# Designing a nanobody against a metal-sensitive transcriptional repressor

Target, a metal-sensitive transcriptional repressor: MKSREHSKEEYDKLIHRLNRIEGQIRGIRGMLEKNAPCPDIIVQTSAVNAALNSFNRELLSGYIRTCVSCGMLRGNDEAVEKLMTALQKTMK

Starting nanobody, numbered sequentially along the chain: QVQLQESGGGLVQAGGSLRLSCAASERNLSKYIIGWFRQAPGREREFLAQINWSSGRTYYAESVKDRTTISRDNAKNTVYLEMNNLNADDTGIYFCAAVPRDPGPKDWGKFYWGQGTQVTVSS

A model of the two together, with the target as the first chain:
């Protein structure tokens, strides 16, 4: 029994998002090394923050769809509690 | 990866009972929910019952919960399905499946299915 192409596709999309973020961070380092103006660097840092937030939303959406909302895992109170804990940590 | 093998199928008379076994290859099943499903010819696979291996908590489909029991034997790494008062509508291939209880993204939507065992209810 093998995983479905749908789950691999979702996983690959998450990895691609992180690859883009890695490139953005390397770009910020390059700006620092070339003595770019601080406001320009801060704008790029803000873009990385937004990209990470987007990644977190996709991760949470997938988790909710699979662990919390999926009818085949009914009564999975442990997953709901773990989700609530993760949300609390993110809100700190 | 967990591998599952169902057994205990066969011909059963209406009004009778069945007891199916699902033996697992993995020694530690604590991270899985194990479920039983069935598929009648020309129909979609239907959920019957599940058990959280770690807690022992069970859930049943409403259509069968009054005559169905799911249980586990830790020593044998096996999940059982017992169903009483069988009728012709219970005929089909019965499958067990393991699903990670708290999956990471690599496991989203991933079910580990057994090969299935045929149950035929005669009148």
């Amino acid at each position: 029994m093998k995983s479905r192409e749908h789950s691999k596709e979702e996983y690959d999309k998450l990895i691609h998002r992180l690859n883009r973020i890695e490139g953005q961070i390397r770009g910020i380092r390059g700006m620092l090394e070339k003595n770019a103006p601080c406001p320009d660097i801060i704008v790029q840092t803000s873009a990385v923050n937004a990209a990470l937030n987007s990644f977190n939303r996709e991760l949470l959406s997938g988790y909710i769809r699979t662990c919390v909302s999926c009818g085949m895992l009914r009564g999975n109170d442990e997953a709901v509690e773990k989700l609530m804990t993760a949300l609390q940590k993110t809100m700190k | 990866q967990v591998q599952l093998q169902e057994s205990g199928g066969g011909l059963v008379q209406a009004g009778g009972s069945l007891r199916l076994s699902c033996a697992a290859s993995e020694r530690n099943l604590s991270k899985y929910i194990i479920g039983w499903f069935r598929q009648a010819p020309g129909r979609e696979r239907e959920f019957l019952a599940q058990i959280n291996w770690s807690s022992g908590r069970t859930y049943y489909a409403e259509s069968v919960k009054d005559r169905t029991t799911i249980s586990r034997d830790n020593a044998k790494n096996t999940v059982y399905l017992e169903m009483n008062n069988l009728n012709a509508d219970d005929t089909g291939i019965y499958f067990c499946a393991a699903v990670p209880r708290d999956p990471g993204p690599k496991d989203w939507g991933k079910f580990y299915w057994g090969q299935g065992t045929q149950v035929t209810v005669s009148s």

All structures and binding effects described here were predicted by computation, and none was measured in a laboratory.

## 1. Tyr59Trp/Pro105Leu

The binder's Tyr59, in CDR2, rested against target Arg74 and Gly75, while Pro105 in CDR3 touched target Leu14. The variant underperformed the starting design in silico and was not carried forward. It could not be placed reliably on the target. Added bulk or the loss of proline's backbone constraint may have been responsible.

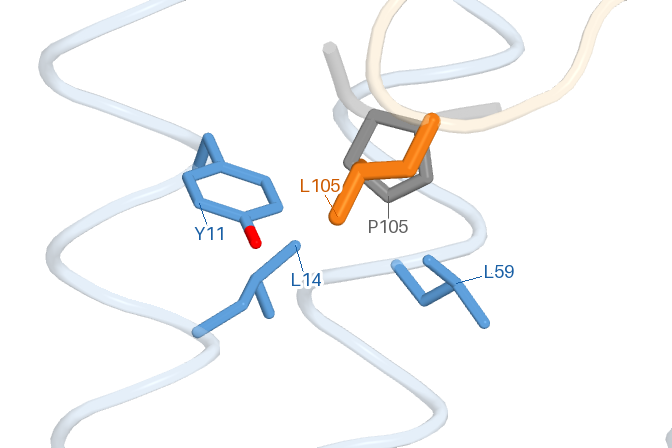
Pro105Leu near target Tyr11, Leu14 and Leu59, with the old side chain gray, the new one orange and target residues blue. Here and below, any dashes link polar atoms that lie close in one sampled model; only those that persist from model to model count as bonds in the text.

## 2. Trp108Phe/Phe111Glu

In CDR3, Trp108 lay against target Leu14, Leu59, Gly62, Tyr63 and Thr66, with a backbone hydrogen bond to Ser7. Binder Phe111 touched target Met72. This pair was predicted to bind better and became the parent.

Phe108 kept the hydrophobic contacts with Leu14, Leu59, Gly62 and Tyr63, and Glu111 hydrogen-bonded to target Ser69. Binder Pro103 also gained contact with Tyr63. A smaller ring and a polar partner for the serine may have seated the loop better, though their contributions could not be separated.

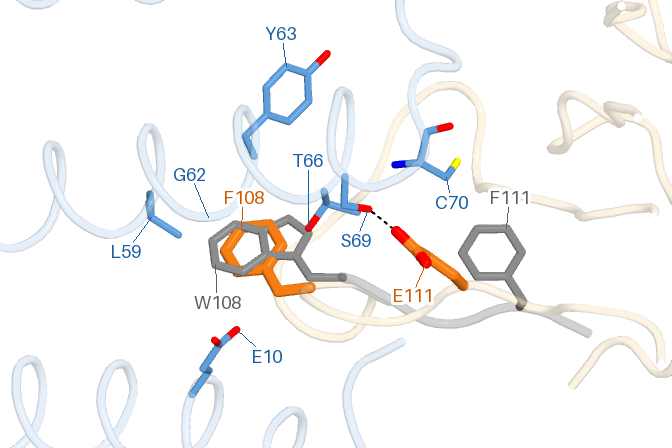
Trp108Phe/Phe111Glu with target Leu59, Gly62, Tyr63, Thr66 and Ser69.

## 3. Phe108Ser/Glu111Val

The parent's Phe108 covered the target patch around Leu59 and Tyr63, and Glu111 bonded to target Ser69. The variant ranked far lower, with no dependable binding mode. Serine offers little hydrophobic surface and valine's side chain cannot hydrogen-bond, so both interactions probably suffered.

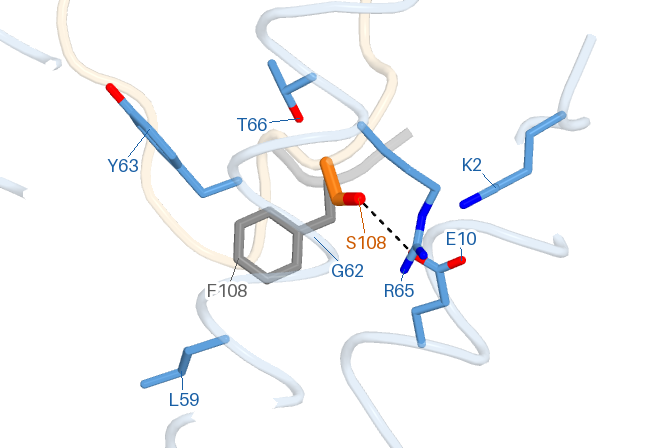
Phe108Ser near target Leu59, Gly62, Tyr63 and Thr66.

## 4. Phe108Val/Lys110Ala

Phe108 was replaced together with its CDR3 neighbor Lys110, which touched target Ser7. Predicted binding was essentially unchanged, and the parent stayed.

Val108 reached only target Gly62, and Ala110 met target Glu5. Binder framework residues Arg45 and Phe95 picked up target Met1, perhaps offsetting the lost ring. An aromatic residue at 108 was therefore not indispensable in this combination.

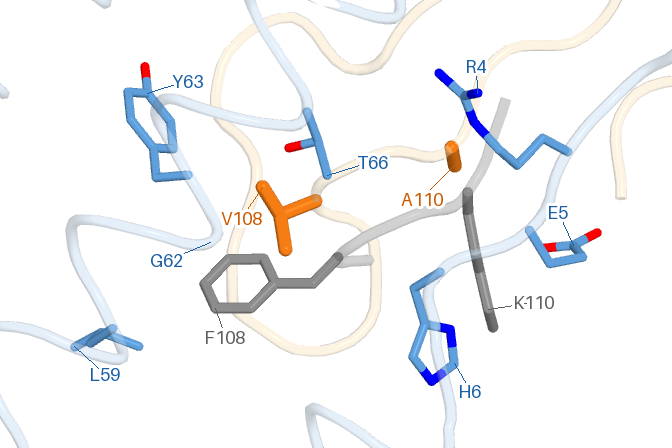
Phe108Val/Lys110Ala with target Glu5, Leu59, Gly62 and Tyr63.

## 5. Ile34Ser/Lys106Arg

Ile34 in CDR1 only grazed target Met72, and Lys106 in CDR3 leaned on target Tyr11. The variant ranked level with the parent and was not adopted.

Ser34 remained peripheral. Arg106 added a hydrogen bond to Tyr11, but binder Asp102 lost its bond to target Tyr63, so gain and loss may have cancelled.

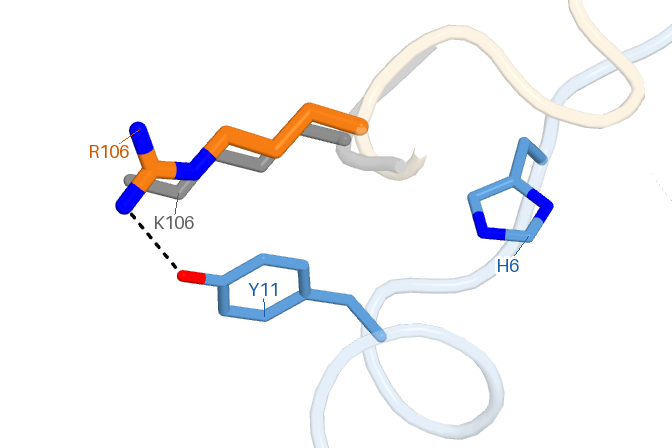
Lys106Arg beside target His6 and Tyr11.

## 6. Pro105Asn/Phe108Leu

Binder Pro105 and Phe108 both touched target Leu14 and Leu59, with the phenyl ring extending to Gly62 and Tyr63. Replacing them was predicted to destabilize the complex severely. No trustworthy arrangement emerged. Since valine had been tolerated at 108, a polar, more flexible residue at 105 was a plausible cause, although leucine's shape could also have mattered.

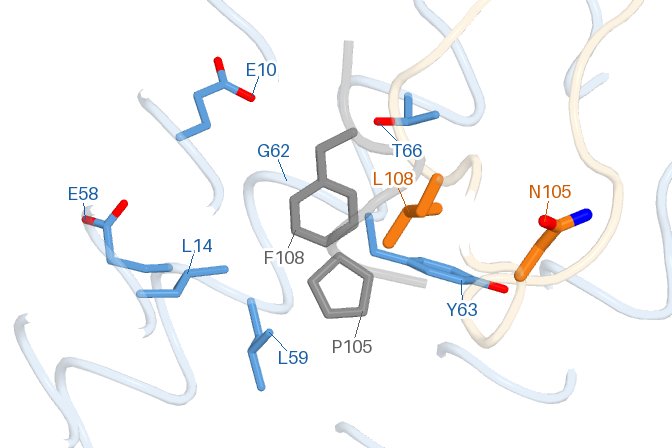
Pro105Asn/Phe108Leu, overlaid on the parent's pose, near target Leu14, Leu59, Gly62 and Tyr63.

## 7. Arg57Pro/Phe108Tyr

Arg57 in CDR2 formed a salt bridge with target Asp77, while Phe108 occupied its hydrophobic patch. The pair was expected to hurt binding and was dropped.

Pro57 made no lasting contact. Tyr108 hydrogen-bonded to the backbone at target Leu59 and Tyr63 but no longer lay against the leucines. The new bonds apparently did not repay the lost charge pair and nonpolar contact.

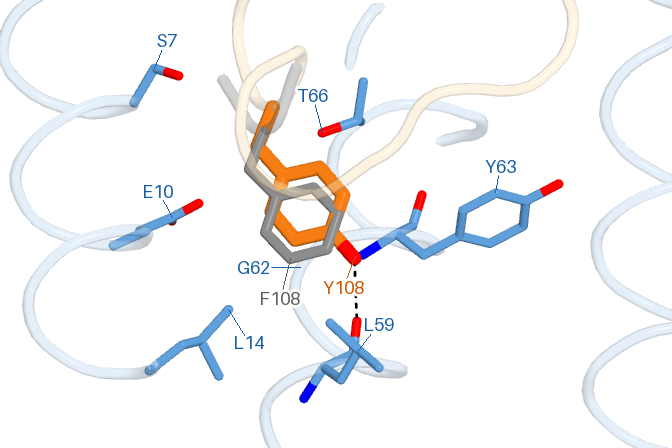
Phe108Tyr among target Ser7, Leu14, Leu59, Gly62 and Tyr63.

## 8. Arg57Thr/Phe108Trp

The same binder positions changed again: Arg57, the partner of target Asp77, and Phe108, beside target Leu59 and Tyr63. This variant underperformed the parent in silico.

Thr57 had no persistent partner. Trp108 reached target Glu10 but left Tyr63, and hydrogen bonds from binder Gln50, Asp102 and Gly109 disappeared. Losing the positive charge at 57 was a likely cost, and the larger ring may have shifted CDR3.

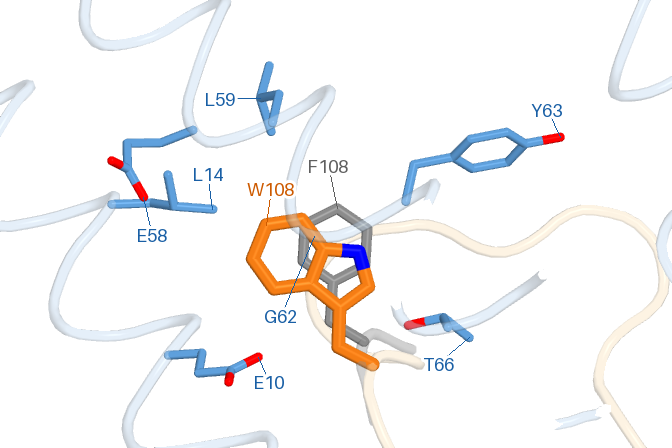
Phe108Trp among target Glu10, Leu14, Leu59, Gly62 and Tyr63.

## 9. Arg57Lys/Gly109Asp

Binder Arg57 paired with target Asp77, and Gly109 in CDR3 made a backbone hydrogen bond to target Thr66. These substitutions were predicted to stabilize the complex, giving a new parent.

Lys57 kept the positive charge, though it only brushed Asp77. Asp109 retained the Thr66 bond, added a backbone bond to target Arg4 and formed a salt bridge with target Arg65. Binder Arg45 and Phe95 also met target Met1. An acid beside this basic part of the target was the likeliest benefit, but it was not tested alone.

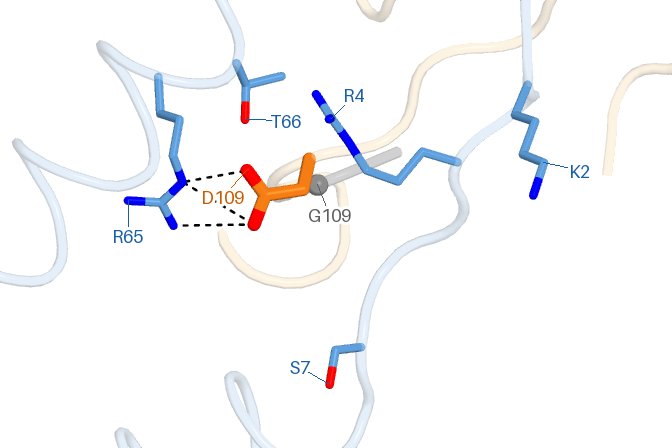
Gly109Asp with target Arg4, Arg65 and Thr66.

## 10. Asp102Glu/Phe108Trp

In CDR3, Asp102 formed a salt bridge with target Lys82, and Phe108 now touched target Leu59, Gly62 and Tyr63. The variant was predicted to bind worse, so the parent was retained.

Glu102 preserved the bridge, but its longer side chain brought negative charge close to target Glu78. Trp108 spread over more of the target, while binder Pro100 and Pro103 lost target Thr66. Repulsion, loop displacement or both may have outweighed the added contact.

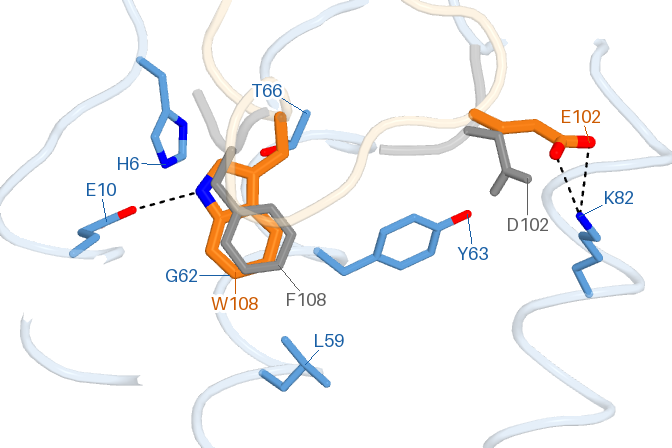
Asp102Glu/Phe108Trp with target Glu10, Tyr63, Thr66 and Lys82.

## 11. Ala97Thr/Phe108Tyr

Ala97, at the base of CDR3, made only glancing contact with target Met72, and Phe108 sat against target Leu59, Gly62 and Tyr63. The variant fell far below the parent in the ranking, and its position on the target was uncertain. Tyr108 had given a defined complex in step 7, which cast some suspicion on crowding by the branched Thr97, although the parent had also changed.

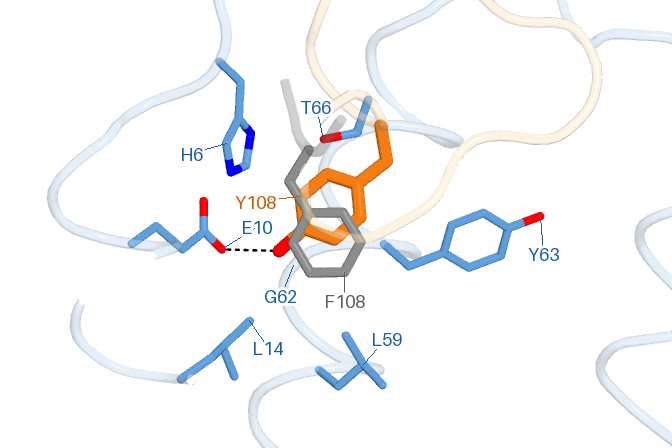
Phe108Tyr near target Leu59, Gly62, Tyr63 and Thr66.

## 12. Pro103Phe/Lys106Pro

Pro103 in CDR3 nestled against target Tyr63, Thr66 and Cys67. Binder Lys106 touched target Tyr11 and made a backbone hydrogen bond to His6. The pair was expected to hurt binding greatly, and no credible complex was obtained. Removing one proline and introducing another may have reshaped the loop.

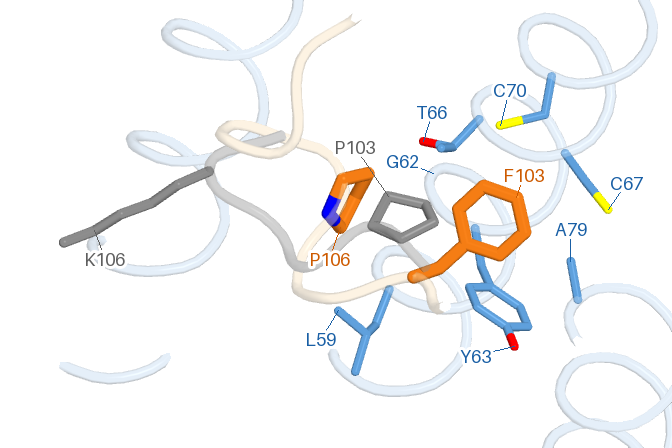
Pro103Phe/Lys106Pro with nearby target residues, including Tyr63, Thr66 and Cys67.

## 13. Pro103Phe/Glu111Phe

Binder Pro103 lay against target Tyr63, Thr66 and Cys67. In this parent, Glu111 held target Arg4 through a salt bridge and a backbone hydrogen bond, as well as bonding to Ser69. The variant ranked lower and was set aside.

Phe103 kept the proline's partners. Phe111 touched target Thr66, Ser69 and Cys70 but made none of glutamate's polar interactions, which seemed the more likely cost.

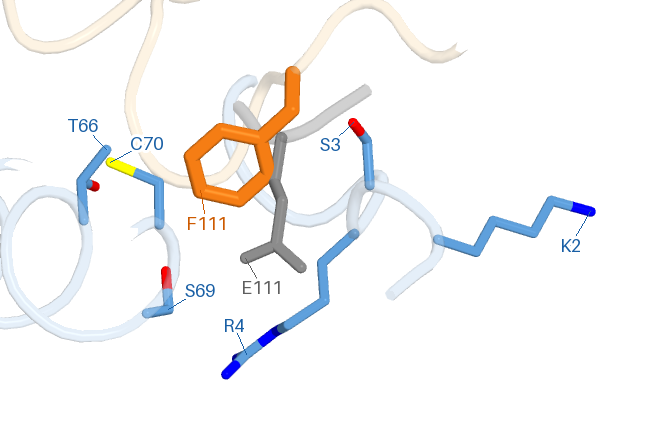
Glu111Phe with target Arg4, Thr66, Ser69 and Cys70.

## 14. Pro103Gly/Glu111Gln

These substitutions again replaced binder Pro103, beside target Tyr63, Thr66 and Cys67, and Glu111, the partner of target Arg4 and Ser69. Predicted binding was much worse, and the nanobody found no well-defined position. Glycine removes both contact surface and rigidity, while glutamine keeps glutamate's length without its charge. Either could have contributed.

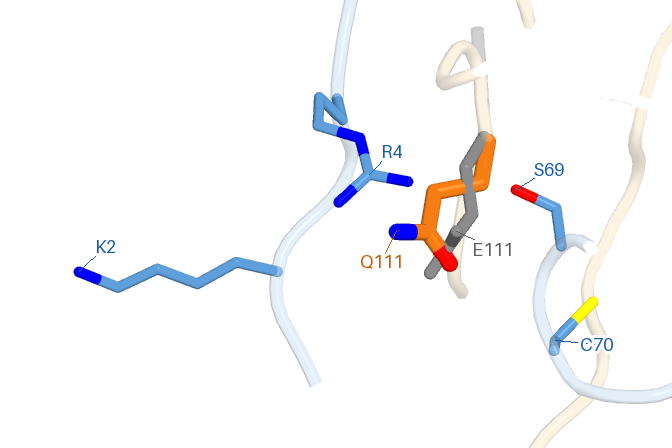
Glu111Gln, overlaid on the parent's pose, near target Arg4, Ser69 and Cys70.

## 15. Gly35Ala/Phe108Asp

Gly35 in CDR1 lay at the edge of contact with target Met72, and Phe108 covered target Leu59, Gly62 and Tyr63. The variant underperformed in silico by a wide margin and yielded no reliable pose. Placing a carboxylate against a largely nonpolar patch was probably costly, though an effect of Ala35 could not be excluded.

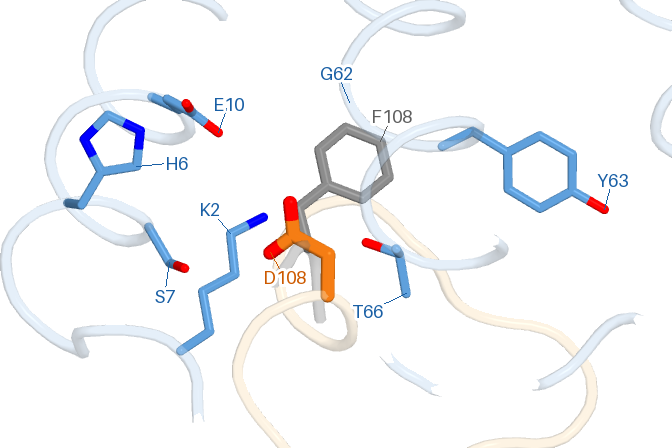
Phe108Asp near target Glu10, Gly62, Tyr63 and Thr66.

## 16. Pro103Ile/Lys106Ile

Binder Pro103 contacted target Tyr63, Thr66 and Cys67, while Lys106 engaged target His6 and Tyr11. The two isoleucines were predicted to destabilize the complex and were not kept.

Ile103 lost Cys67, and Ile106 kept Tyr11 without the backbone bond to His6. Binder Phe37 and Trp113 also left target Cys70, suggesting that the branched side chains disturbed the wider fit.

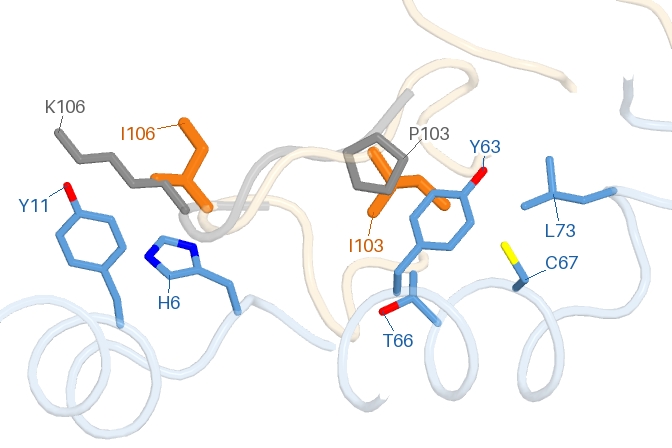
Pro103Ile/Lys106Ile with target His6, Tyr11, Tyr63, Thr66 and Cys67.

## 17. Tyr59Trp/Glu111Leu

Binder Tyr59 touched target Gly75, and Glu111 bonded to target Arg4 and Ser69. The variant ranked far below the parent.

Trp59 reached both Arg74 and Gly75 on the target, but Leu111 touched only Cys70. As in step 13, a nonpolar residue at 111 gave up the salt bridge and hydrogen bonds, the probable source of the loss. Trp59 had also appeared in the lower-ranked variant of step 1, so it may have shared the blame.

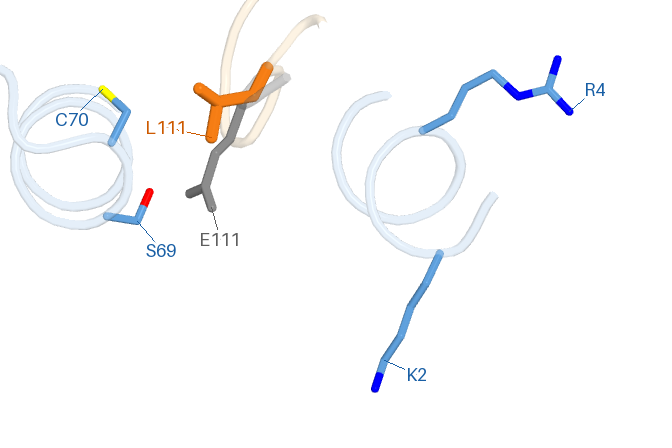
Glu111Leu with target Arg4, Ser69 and Cys70.

## 18. Ile33Met/Arg101Ser

Ile33 in CDR1 rested on target Met72, while Arg101 in CDR3 by now only skimmed target Glu78 and Ala79. The variant outperformed the parent in silico and replaced it.

Met33 kept Met72 and extended to target Asn76. Ser101 restored a backbone hydrogen bond to Asn76 that had been lost in step 9. A flexible methionine and a small serine may together have fitted this target loop more closely.

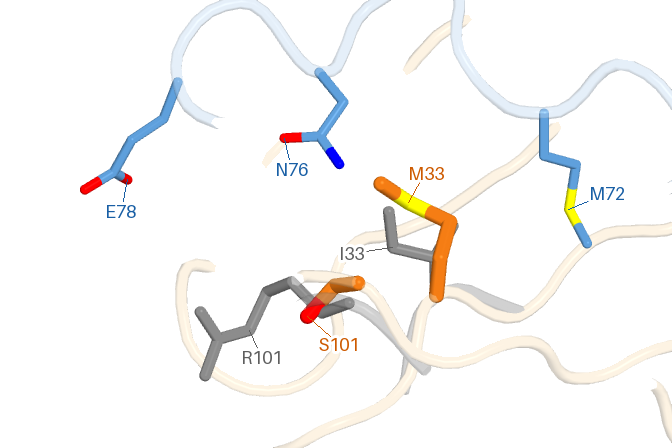
Ile33Met/Arg101Ser with target Met72, Asn76 and Glu78.

## The resulting design

The design from step 18 was the best overall. It carried Ile33Met/Arg57Lys/Arg101Ser/Trp108Phe/Gly109Asp/Phe111Glu and ranked far above the starting nanobody, with a confidently predicted interface.

Final sequence: QVQLQESGGGLVQAGGSLRLSCAASERNLSKYMIGWFRQAPGREREFLAQINWSSGKTYYAESVKDRTTISRDNAKNTVYLEMNNLNADDTGIYFCAAVPSDPGPKDFDKEYWGQGTQVTVSS

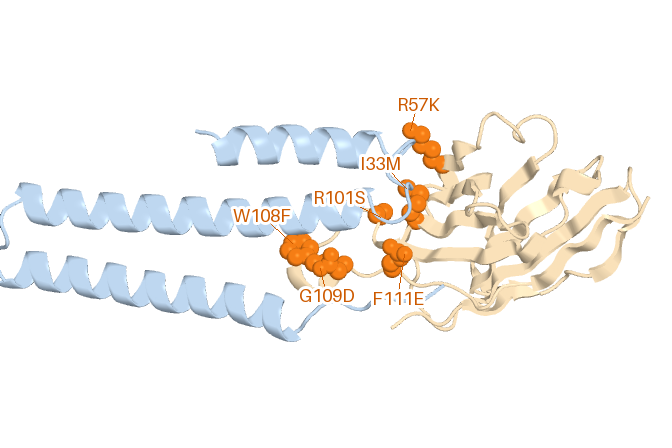
The whole final complex, with the target pale blue, the binder pale orange and side chains that differ from the start as orange spheres.

## What the predictions favored

CDR3 carried most of the modelled interface. The predictions favored a hydrophobic residue at binder 108, against target Leu59, Gly62 and Tyr63, with phenylalanine preferred and valine tolerated in one pairing. Acidic residues suited the adjoining polar surface: Asp109 paired with target Arg65, and Glu111 with Arg4 and Ser69. The short Asp102 reached target Lys82 and Tyr63. Pro103 and Pro105 supplied compact contacts and probably held the loop's shape.

Along the target loop from Met72 to Asp77, the favored binder residues were Met33 against Met72 and Asn76, a small Ser101 with its backbone bonded to Asn76, and a positive charge at 57. Lys57 formed a salt bridge with Asp77 in the final model. Binder Gln50 and Tyr59 also held this loop, while framework residues covered target Met1 and Cys70.

The predictions disfavored variants with a polar or charged residue at 108, an uncharged replacement at 57 or 111, a longer acid at 102, or a replacement for Pro103 or Pro105. Because every step changed two residues, these preferences remained inferences from pairs. Across them, matching charge and preserving CDR3's fit appeared to matter more than adding bulk.